Side-chain swaps in a nanobody against a LytTR-type domain

The nanobody covers a patch of strands and loops, rich in aromatic side chains, on an HTH LytTR-type domain-containing protein from Cytophagales. All structures and binding effects here are computed rather than measured, and may be mistaken.

Target sequence: MKTIISMNTFTKSIIPEKLIYNYGKKAVEFNNIKYIESFAGNYSMIRLNGKGYICSSFTLKHYTSKLEGRCNFFLARKGLLLNLEFIQEIVDEKGVKSVRLSTGEVFKLSRRLGSRLIDYLNEN

Starting nanobody: QLQLVESGGGLVQAGGSLRLSCTASGSSDLMGWFRQGPGKEREFVAYILWDGGNTYYADSVKGRFTISRDNAKNTLYLQMNSLKSEDTAVYYCAAFPLKGEFEFVWGKGTRVTVSS

Structure prediction before any mutation:
Amino acid sequence: MKTIISMNTFTKSIIPEKLIYNYGKKAVEFNNIKYIESFAGNYSMIRLNGKGYICSSFTLKHYTSKLEGRCNFFLARKGLLLNLEFIQEIVDEKGVKSVRLSTGEVFKLSRRLGSRLIDYLNEN
Amino acid sequence: QLQLVESGGGLVQAGGSLRLSCTASGSSDLMGWFRQGPGKEREFVAYILWDGGNTYYADSVKGRFTISRDNAKNTLYLQMNSLKSEDTAVYYCAAFPLKGEFEFVWGKGTRVTVSS
């Protein structure tokens, strides 16, 4: 296992944006969302920092179109839109790259999207 | 407001079976089970759509667990077969009662302990 990237703190966005939900009655800042993943075929699960989830009847493509390359979100593999502020490290084990979040989650990266993520993090 | 009450948890030997139930106070489009093992985050187990036709399982339970629902009784079931010690957890019923972007409604949980 070889560490490719190790993060201290990722640069925060200049203007915070929010997800407005529950018919406009609730909000969460995007910097409090750890990741968004495909769920139940056509649903998305929005994993909050802490213990919460927001379920969405919008597909992941809805959020990718809205957030990728903005608000520190990056498509790390098919079905996973990752908030870069939570990345602690990226490791390589026998050619398989994985990302570890500061909160302990580990996700495998796709070859193409994982390489794009690594290039992005090395340049920023 | 939708309310969820789980039952059916208990102590069971490895290789055994257990059936969990969750009674809802109303209908929901998406219902499912999550679980939280000791020292772990809450994790997905299975879900089922209102029409009963689409079911989905975590890889760790495929082939061993079966989710079903009885819409007339507003009741969700999880049949757990071939139980393993790693299935030890508090099991939570979850429901997504509306379209859009909403937090899941959670039950209070039912404990399952699988002994060797």

Numbering runs sequentially along each chain, without an antibody scheme. Binder residues 100 to 104, in the third antigen-binding loop, lie along target Tyr21 to Tyr23 and Tyr53 to Phe58, while the binder's framework meets target Phe39, Met45 and Arg47. Each mutant is made from the parent, meaning the best design so far, and every swap is in the binder.

With the starting parent as the baseline, p.Leu30Trp/p.Phe104Tyr lowers predicted affinity. Binder Leu30 rests on target Phe39, and binder Phe104 sits among target Phe39, Met45, Tyr53 and Cys55. The mutant cannot be placed reliably, so crowding or a poorly accommodated hydroxyl is only a guess.

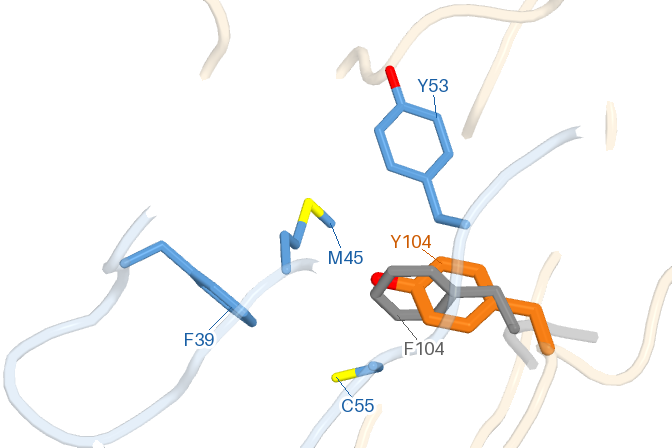
The p.Phe104Tyr swap near target Phe39, Met45, Tyr53 and Cys55, with the old side chain gray, the new one orange and target residues blue. Only one of the repeated predictions is pictured each time, with dashes for its possible hydrogen bonds; a bond that most other predictions lack is treated as absent in the text.

Carrying p.Gly100His/p.Glu103Met, the binder is predicted to bind less well than the parent. Its Gly100 hydrogen-bonds through the backbone to target Ser57, and its Glu103 hydrogen-bonds to target Tyr21 and forms a salt bridge with target Lys26. No dependable model emerges, but uncharged methionine cannot keep that bridge.

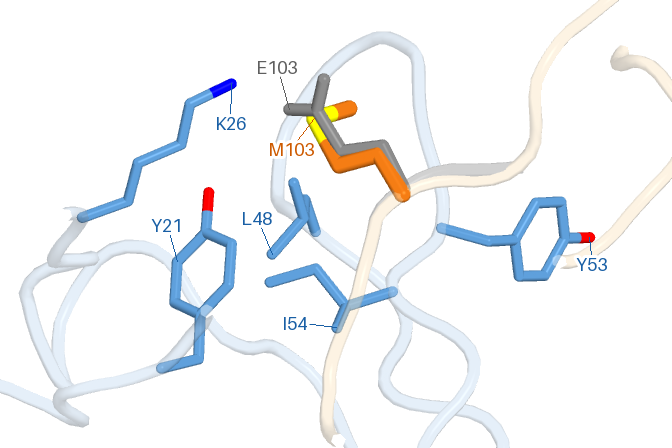
The p.Glu103Met swap beside target Tyr21, Lys26 and Tyr53.

Here p.Tyr47Phe raises predicted binding, and the mutant becomes the parent. The ring stays against target Phe39 but gives up its contact with target Ala40, including a hydrogen bond to that backbone. Lost contacts do not explain a gain, though the hydroxyl may cost more to strip of water than its bond repays.

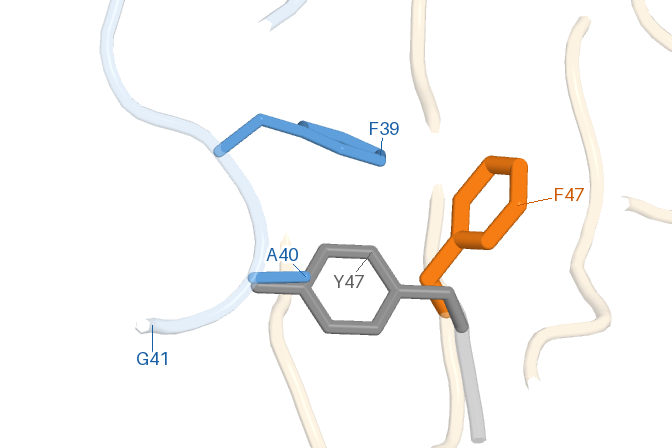
The p.Tyr47Phe swap beside target Phe39, Ala40 and Gly41.

Against this parent, p.Tyr56Lys/p.Gly100Tyr sharply lowers computed affinity. The swaps remove a ring lying on target Ala40 and Gly41 and add bulk where glycine meets target Ser57. Glycine allows backbone shapes that other residues resist, which may matter, but the mutant's placement is too uncertain to tell.

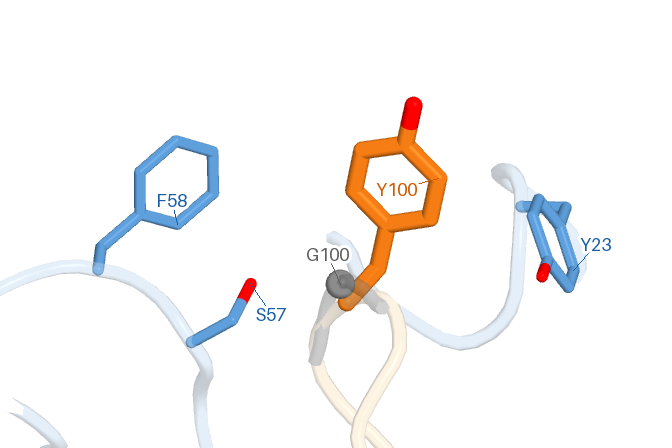
The p.Gly100Tyr swap near target Tyr23, Ser57 and Phe58.

With p.Pro97Glu, the binder is greatly impaired in predicted binding. The proline has no lasting contact with the target, and the mutant yields no trustworthy complex. Because proline restricts the backbone, it may hold the loop in shape for its neighbours.

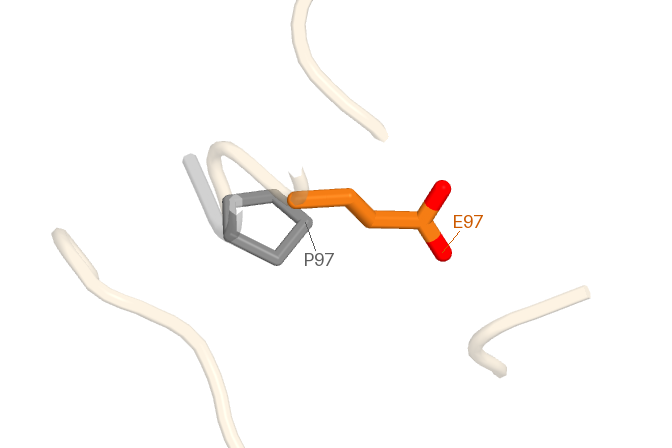
The p.Pro97Glu swap, with no target residue close enough to draw.

Here p.Tyr56Glu/p.Glu101Ile keeps modelled binding about steady, so the parent stays. Binder Glu56 only grazes target Phe39 and Ala40. Binder Ile101 loses glutamate's hydrogen bond to target Tyr63, but keeps the backbone bond to target Asn22 and the packing against target Tyr21, Ser56 and Phe58, and adds target Leu19. Charge therefore seems dispensable at position 101.

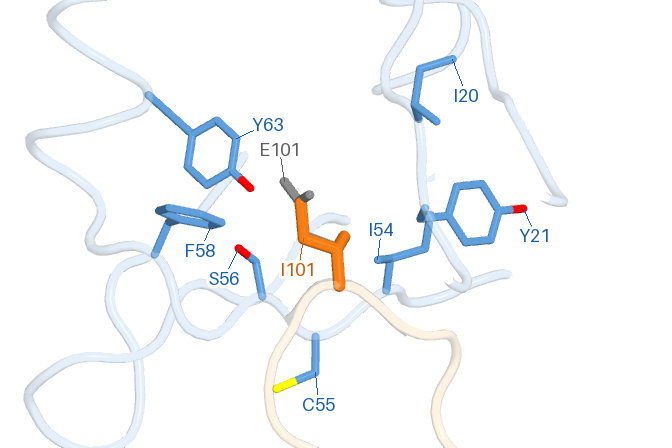
The p.Glu101Ile swap among target Tyr21, Ser56, Phe58 and Tyr63.

Relative to the parent, p.Leu30Trp/p.Phe96Ile leaves predicted affinity near baseline and is not carried forward. Tryptophan adds target Cys55 to leucine's contacts, while isoleucine keeps Cys55 but lets go of target Tyr43 and Ser56. Binder Asp29 gains a hydrogen bond to target Tyr43. The gains and losses may cancel.

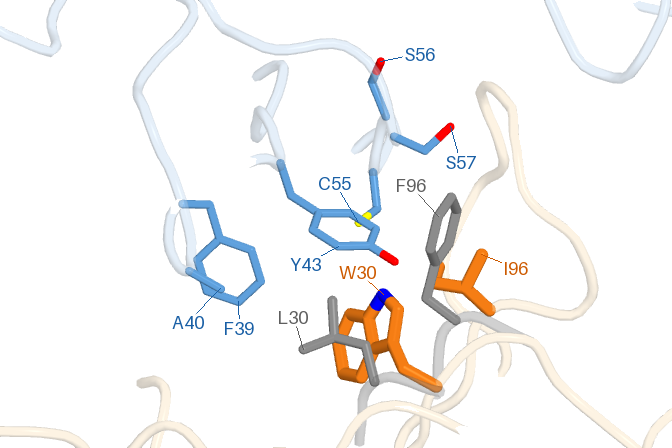
The p.Leu30Trp/p.Phe96Ile swaps near target Phe39, Tyr43 and Cys55.

Carrying p.Gly100Lys/p.Phe104Leu, the binder is expected to bind far more weakly. Lysine replaces the glycine bonded to target Ser57, and leucine replaces the ring against target Met45, Tyr53 and Cys55. Loop strain or poorer filling could be responsible, though there is no reliable structure to check.

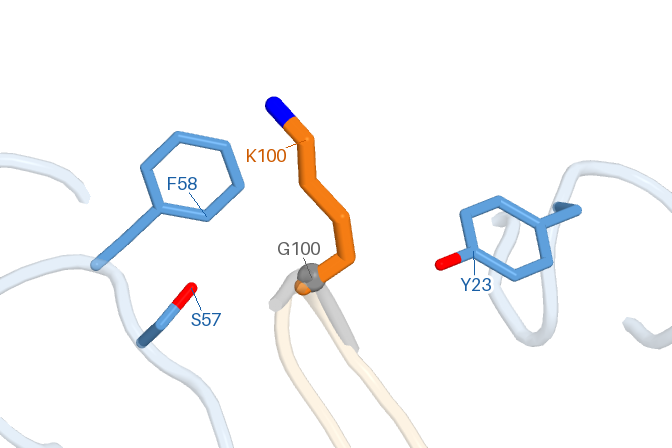
The p.Gly100Lys swap near target Tyr23, Ser57 and Phe58.

Here p.Phe47Val/p.Phe102Met greatly raises predicted binding, and both swaps pass into the parent. Valine still touches target Phe39. Methionine keeps the packing with target Tyr23 and the backbone bond to target Cys55, but leaves target Asn22. Elsewhere, binder Asp29 gains a hydrogen bond to target Tyr43, and binder Phe96 reaches target Ser57. Slimmer side chains may let the surfaces settle together, but neither swap can be credited alone.

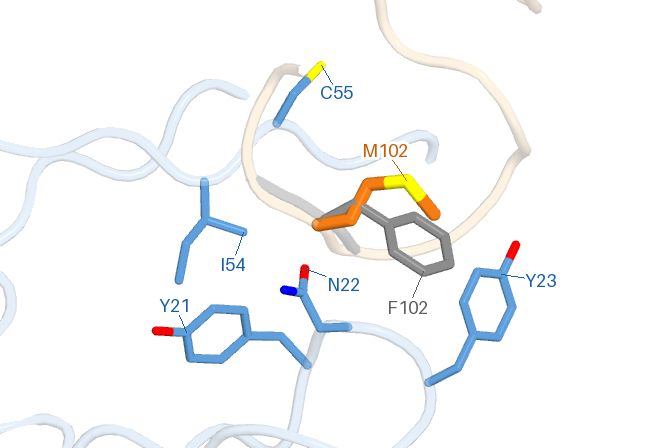
The p.Phe102Met swap beside target Asn22, Tyr23 and Cys55.

With the new parent as the baseline, p.Tyr56Lys/p.Leu98Asn lowers computed affinity. Lysine trades tyrosine's packing on target Ala40 and Gly41 for a salt bridge to target Glu37, a hydrogen bond to the backbone of target Ser38 and contact with target Phe39. Asparagine hardly reaches target Tyr23, where leucine rests, and binder Asp29 loses target Tyr43. The new polar bonds apparently do not cover these losses.

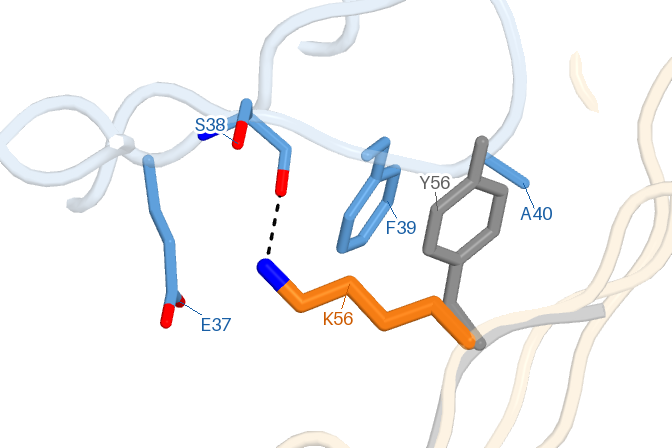
The p.Tyr56Lys swap near target Glu37, Ser38 and Phe39, with the parent laid onto the mutant's pose.

Bearing p.Glu101Tyr, the binder is severely impaired in modelled binding. Glutamate's bonds to target Asn22 and Tyr63 disappear, along with its packing on target Ser56 and Phe58, and tyrosine merely brushes target Tyr23, Cys55 and Ser57. Binder Met102 picks up new neighbours, suggesting that the ring does not fit and displaces the loop.

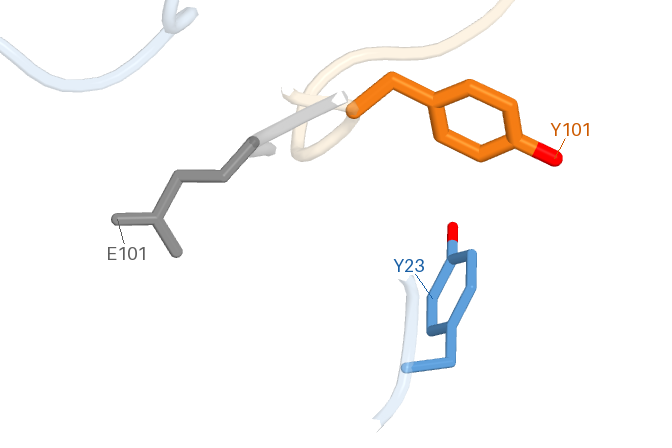
The p.Glu101Tyr swap near target Tyr23, with the parent laid onto the mutant's pose.

Here p.Gly100Leu/p.Phe104Val strongly lowers predicted binding. Leucine keeps the backbone bonds to target Ser57 and adds contact with target Phe58. Valine retains target Met45 and gains a backbone bond to target Tyr53, but loses target Phe39 and Cys55. Binder Asp29 and Phe96 also leave target Tyr43, so thinner packing across this face may outweigh the additions.

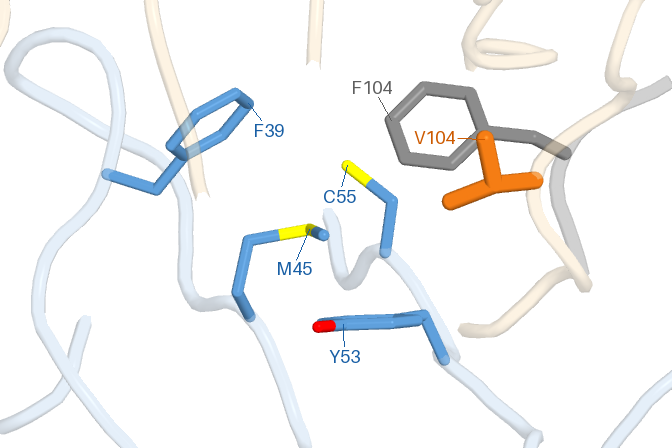
The p.Phe104Val swap among target Phe39, Met45, Tyr53 and Cys55.

Compared with the parent, p.Phe96Ala/p.Phe104Trp raises predicted affinity, and this mutant takes its place. Alanine keeps only target Cys55, while tryptophan holds target Phe39, Met45 and Cys55 and extends to target Tyr53 and Ile54. Binder Leu98 now covers target Tyr43, which binder residues 29, 30 and 96 release. Shrinking one side chain may make room for enlarging the other, though neither swap is tested alone.

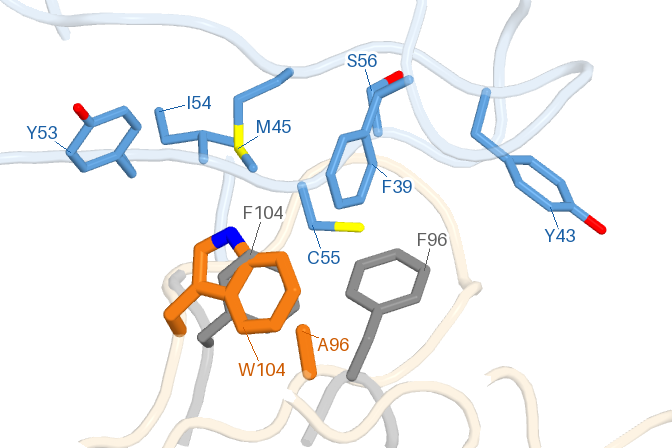
The p.Phe96Ala/p.Phe104Trp swaps near target Phe39, Met45, Tyr53, Ile54 and Cys55.

Carrying p.Leu30Gly/p.Glu101Arg, the binder is far weaker than its parent in computed binding. Glycine removes the side chain touching target Phe39. Arginine is longer than the glutamate nestled among target Leu19, Tyr21, Ile54 and Phe58, and opposite in charge. A poor fit is plausible, but the mutant has no credible bound arrangement.

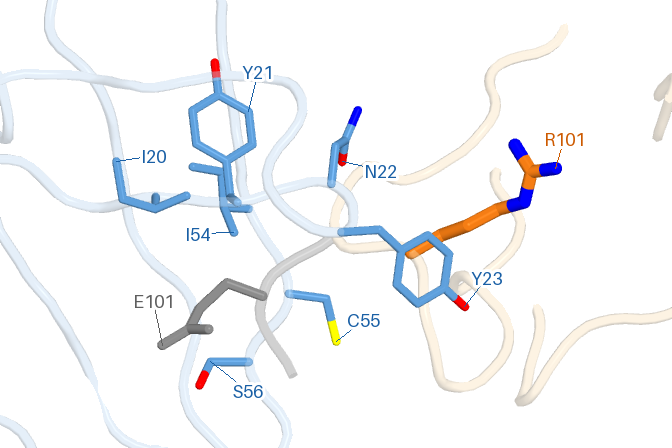
The p.Glu101Arg swap near target Tyr21, Asn22 and Ile54, with the mutant laid onto the parent's pose.

Here p.Met102Thr/p.Glu103Ser steeply lowers expected binding. Threonine preserves contact with target Tyr23 and the backbone bond to target Cys55. Serine still hydrogen-bonds to target Asn22, but loses the salt bridge to target Lys26 and the packing against target Tyr21. Binder Trp104 also slips off target Ile54. Hydrogen bonds alone seem insufficient along this stretch.

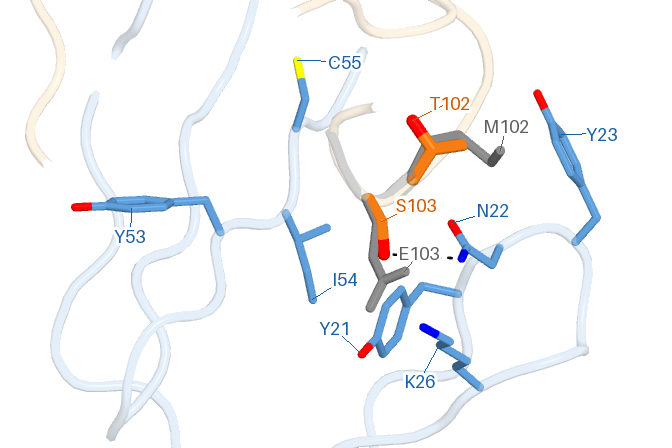
The p.Met102Thr/p.Glu103Ser swaps beside target Tyr21, Asn22, Tyr23 and Lys26.

Set against the parent, p.Gly100Thr/p.Glu103Asp greatly lowers predicted affinity. Threonine keeps a backbone bond to target Ser57. Aspartate retains target Tyr21 and the salt bridge to target Lys26, but loses the hydrogen bonds to target Asn22. It is one carbon shorter than glutamate, so reach may matter as well as charge, although losing glycine could also explain the drop.

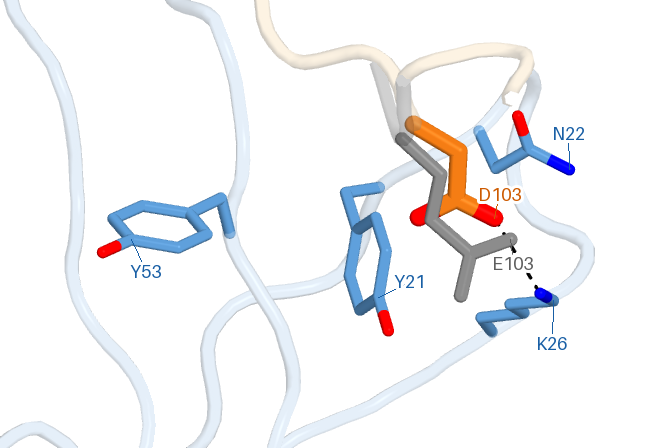
The p.Glu103Asp swap beside target Tyr21, Asn22 and Lys26.

With p.Ala96Trp/p.Glu101Ser, the binder is heavily impaired in modelled binding. Tryptophan replaces a small residue on target Cys55 and might crowd binder Trp104, while serine is probably too short to match glutamate's packing or its bond to target Tyr63. Both ideas are tentative because the complex cannot be modelled with confidence.

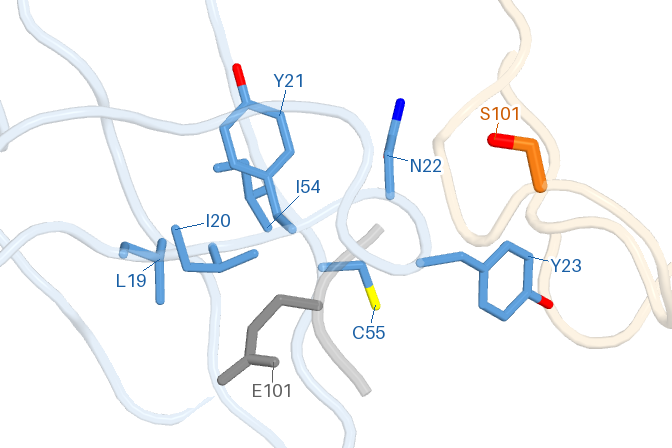
The p.Glu101Ser swap near target Leu19, Tyr21 and Ile54, with the mutant laid onto the parent's pose.

Here p.Tyr56Met/p.Glu103Tyr sharply lowers predicted binding. Methionine contacts target Phe39 and Met45 in place of Ala40 and Gly41. The new tyrosine lies against target Tyr21 and Gly52, without glutamate's bonds to target Asn22 and Lys26. Binder Phe34 loses target Met45 and binder Arg42 loses its backbone bond to target Tyr53, suggesting that the framework shifts too.

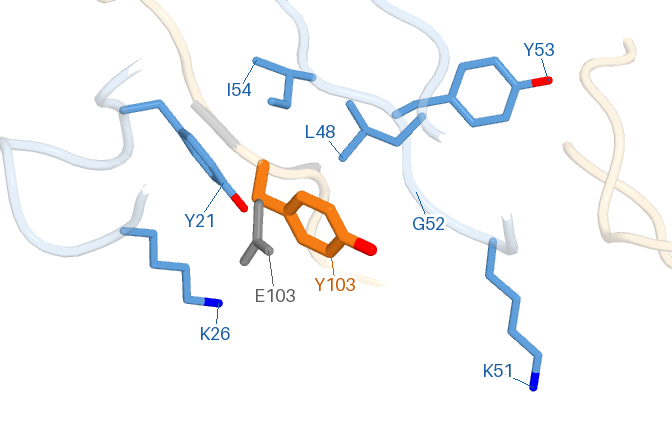
The p.Glu103Tyr swap near target Tyr21, Lys26 and Gly52.

The best design overall carries p.Tyr47Val/p.Phe96Ala/p.Phe102Met/p.Phe104Trp relative to the start. It is predicted to bind far better, and its interface is modelled with confidence.

Final nanobody: QLQLVESGGGLVQAGGSLRLSCTASGSSDLMGWFRQGPGKEREFVAVILWDGGNTYYADSVKGRFTISRDNAKNTLYLQMNSLKSEDTAVYYCAAAPLKGEMEWVWGKGTRVTVSS

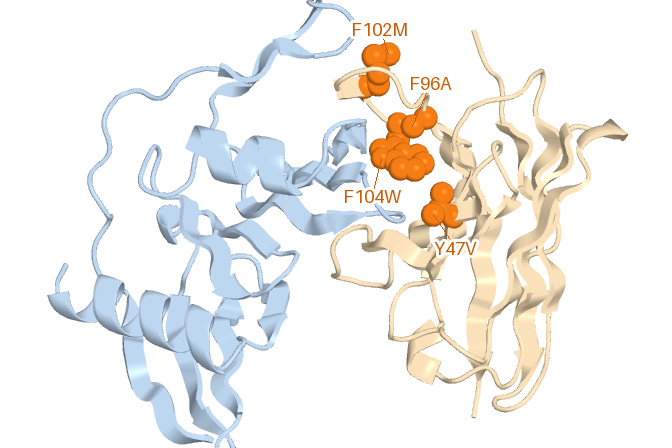
The whole final complex, with the target pale blue, the binder pale orange and side chains that differ from the start as orange spheres.

For this target, the predictions favor an interface carried by binder positions 100 to 104, whose backbone bonds to target Ser57, Asn22 and Cys55. They favor a large aromatic side chain at 104, best as tryptophan paired with alanine at 96, covering target Phe39, Met45 and Tyr53 to Cys55. Valine at 47, against target Phe39, does well together with flexible methionine at 102, against target Tyr23. Position 101 suits a medium-sized side chain that packs well, whether glutamate or isoleucine, while 103 suits glutamate, which reaches both target Asn22 and Lys26.

The predictions argue against tyrosine at binder positions 47 and 101, and against glutamate in place of Pro97, each tested singly. They also favor keeping binder Gly100 and Glu103 and avoiding lysine at 56 or smaller aliphatic residues at 104, although that evidence comes entirely from paired swaps.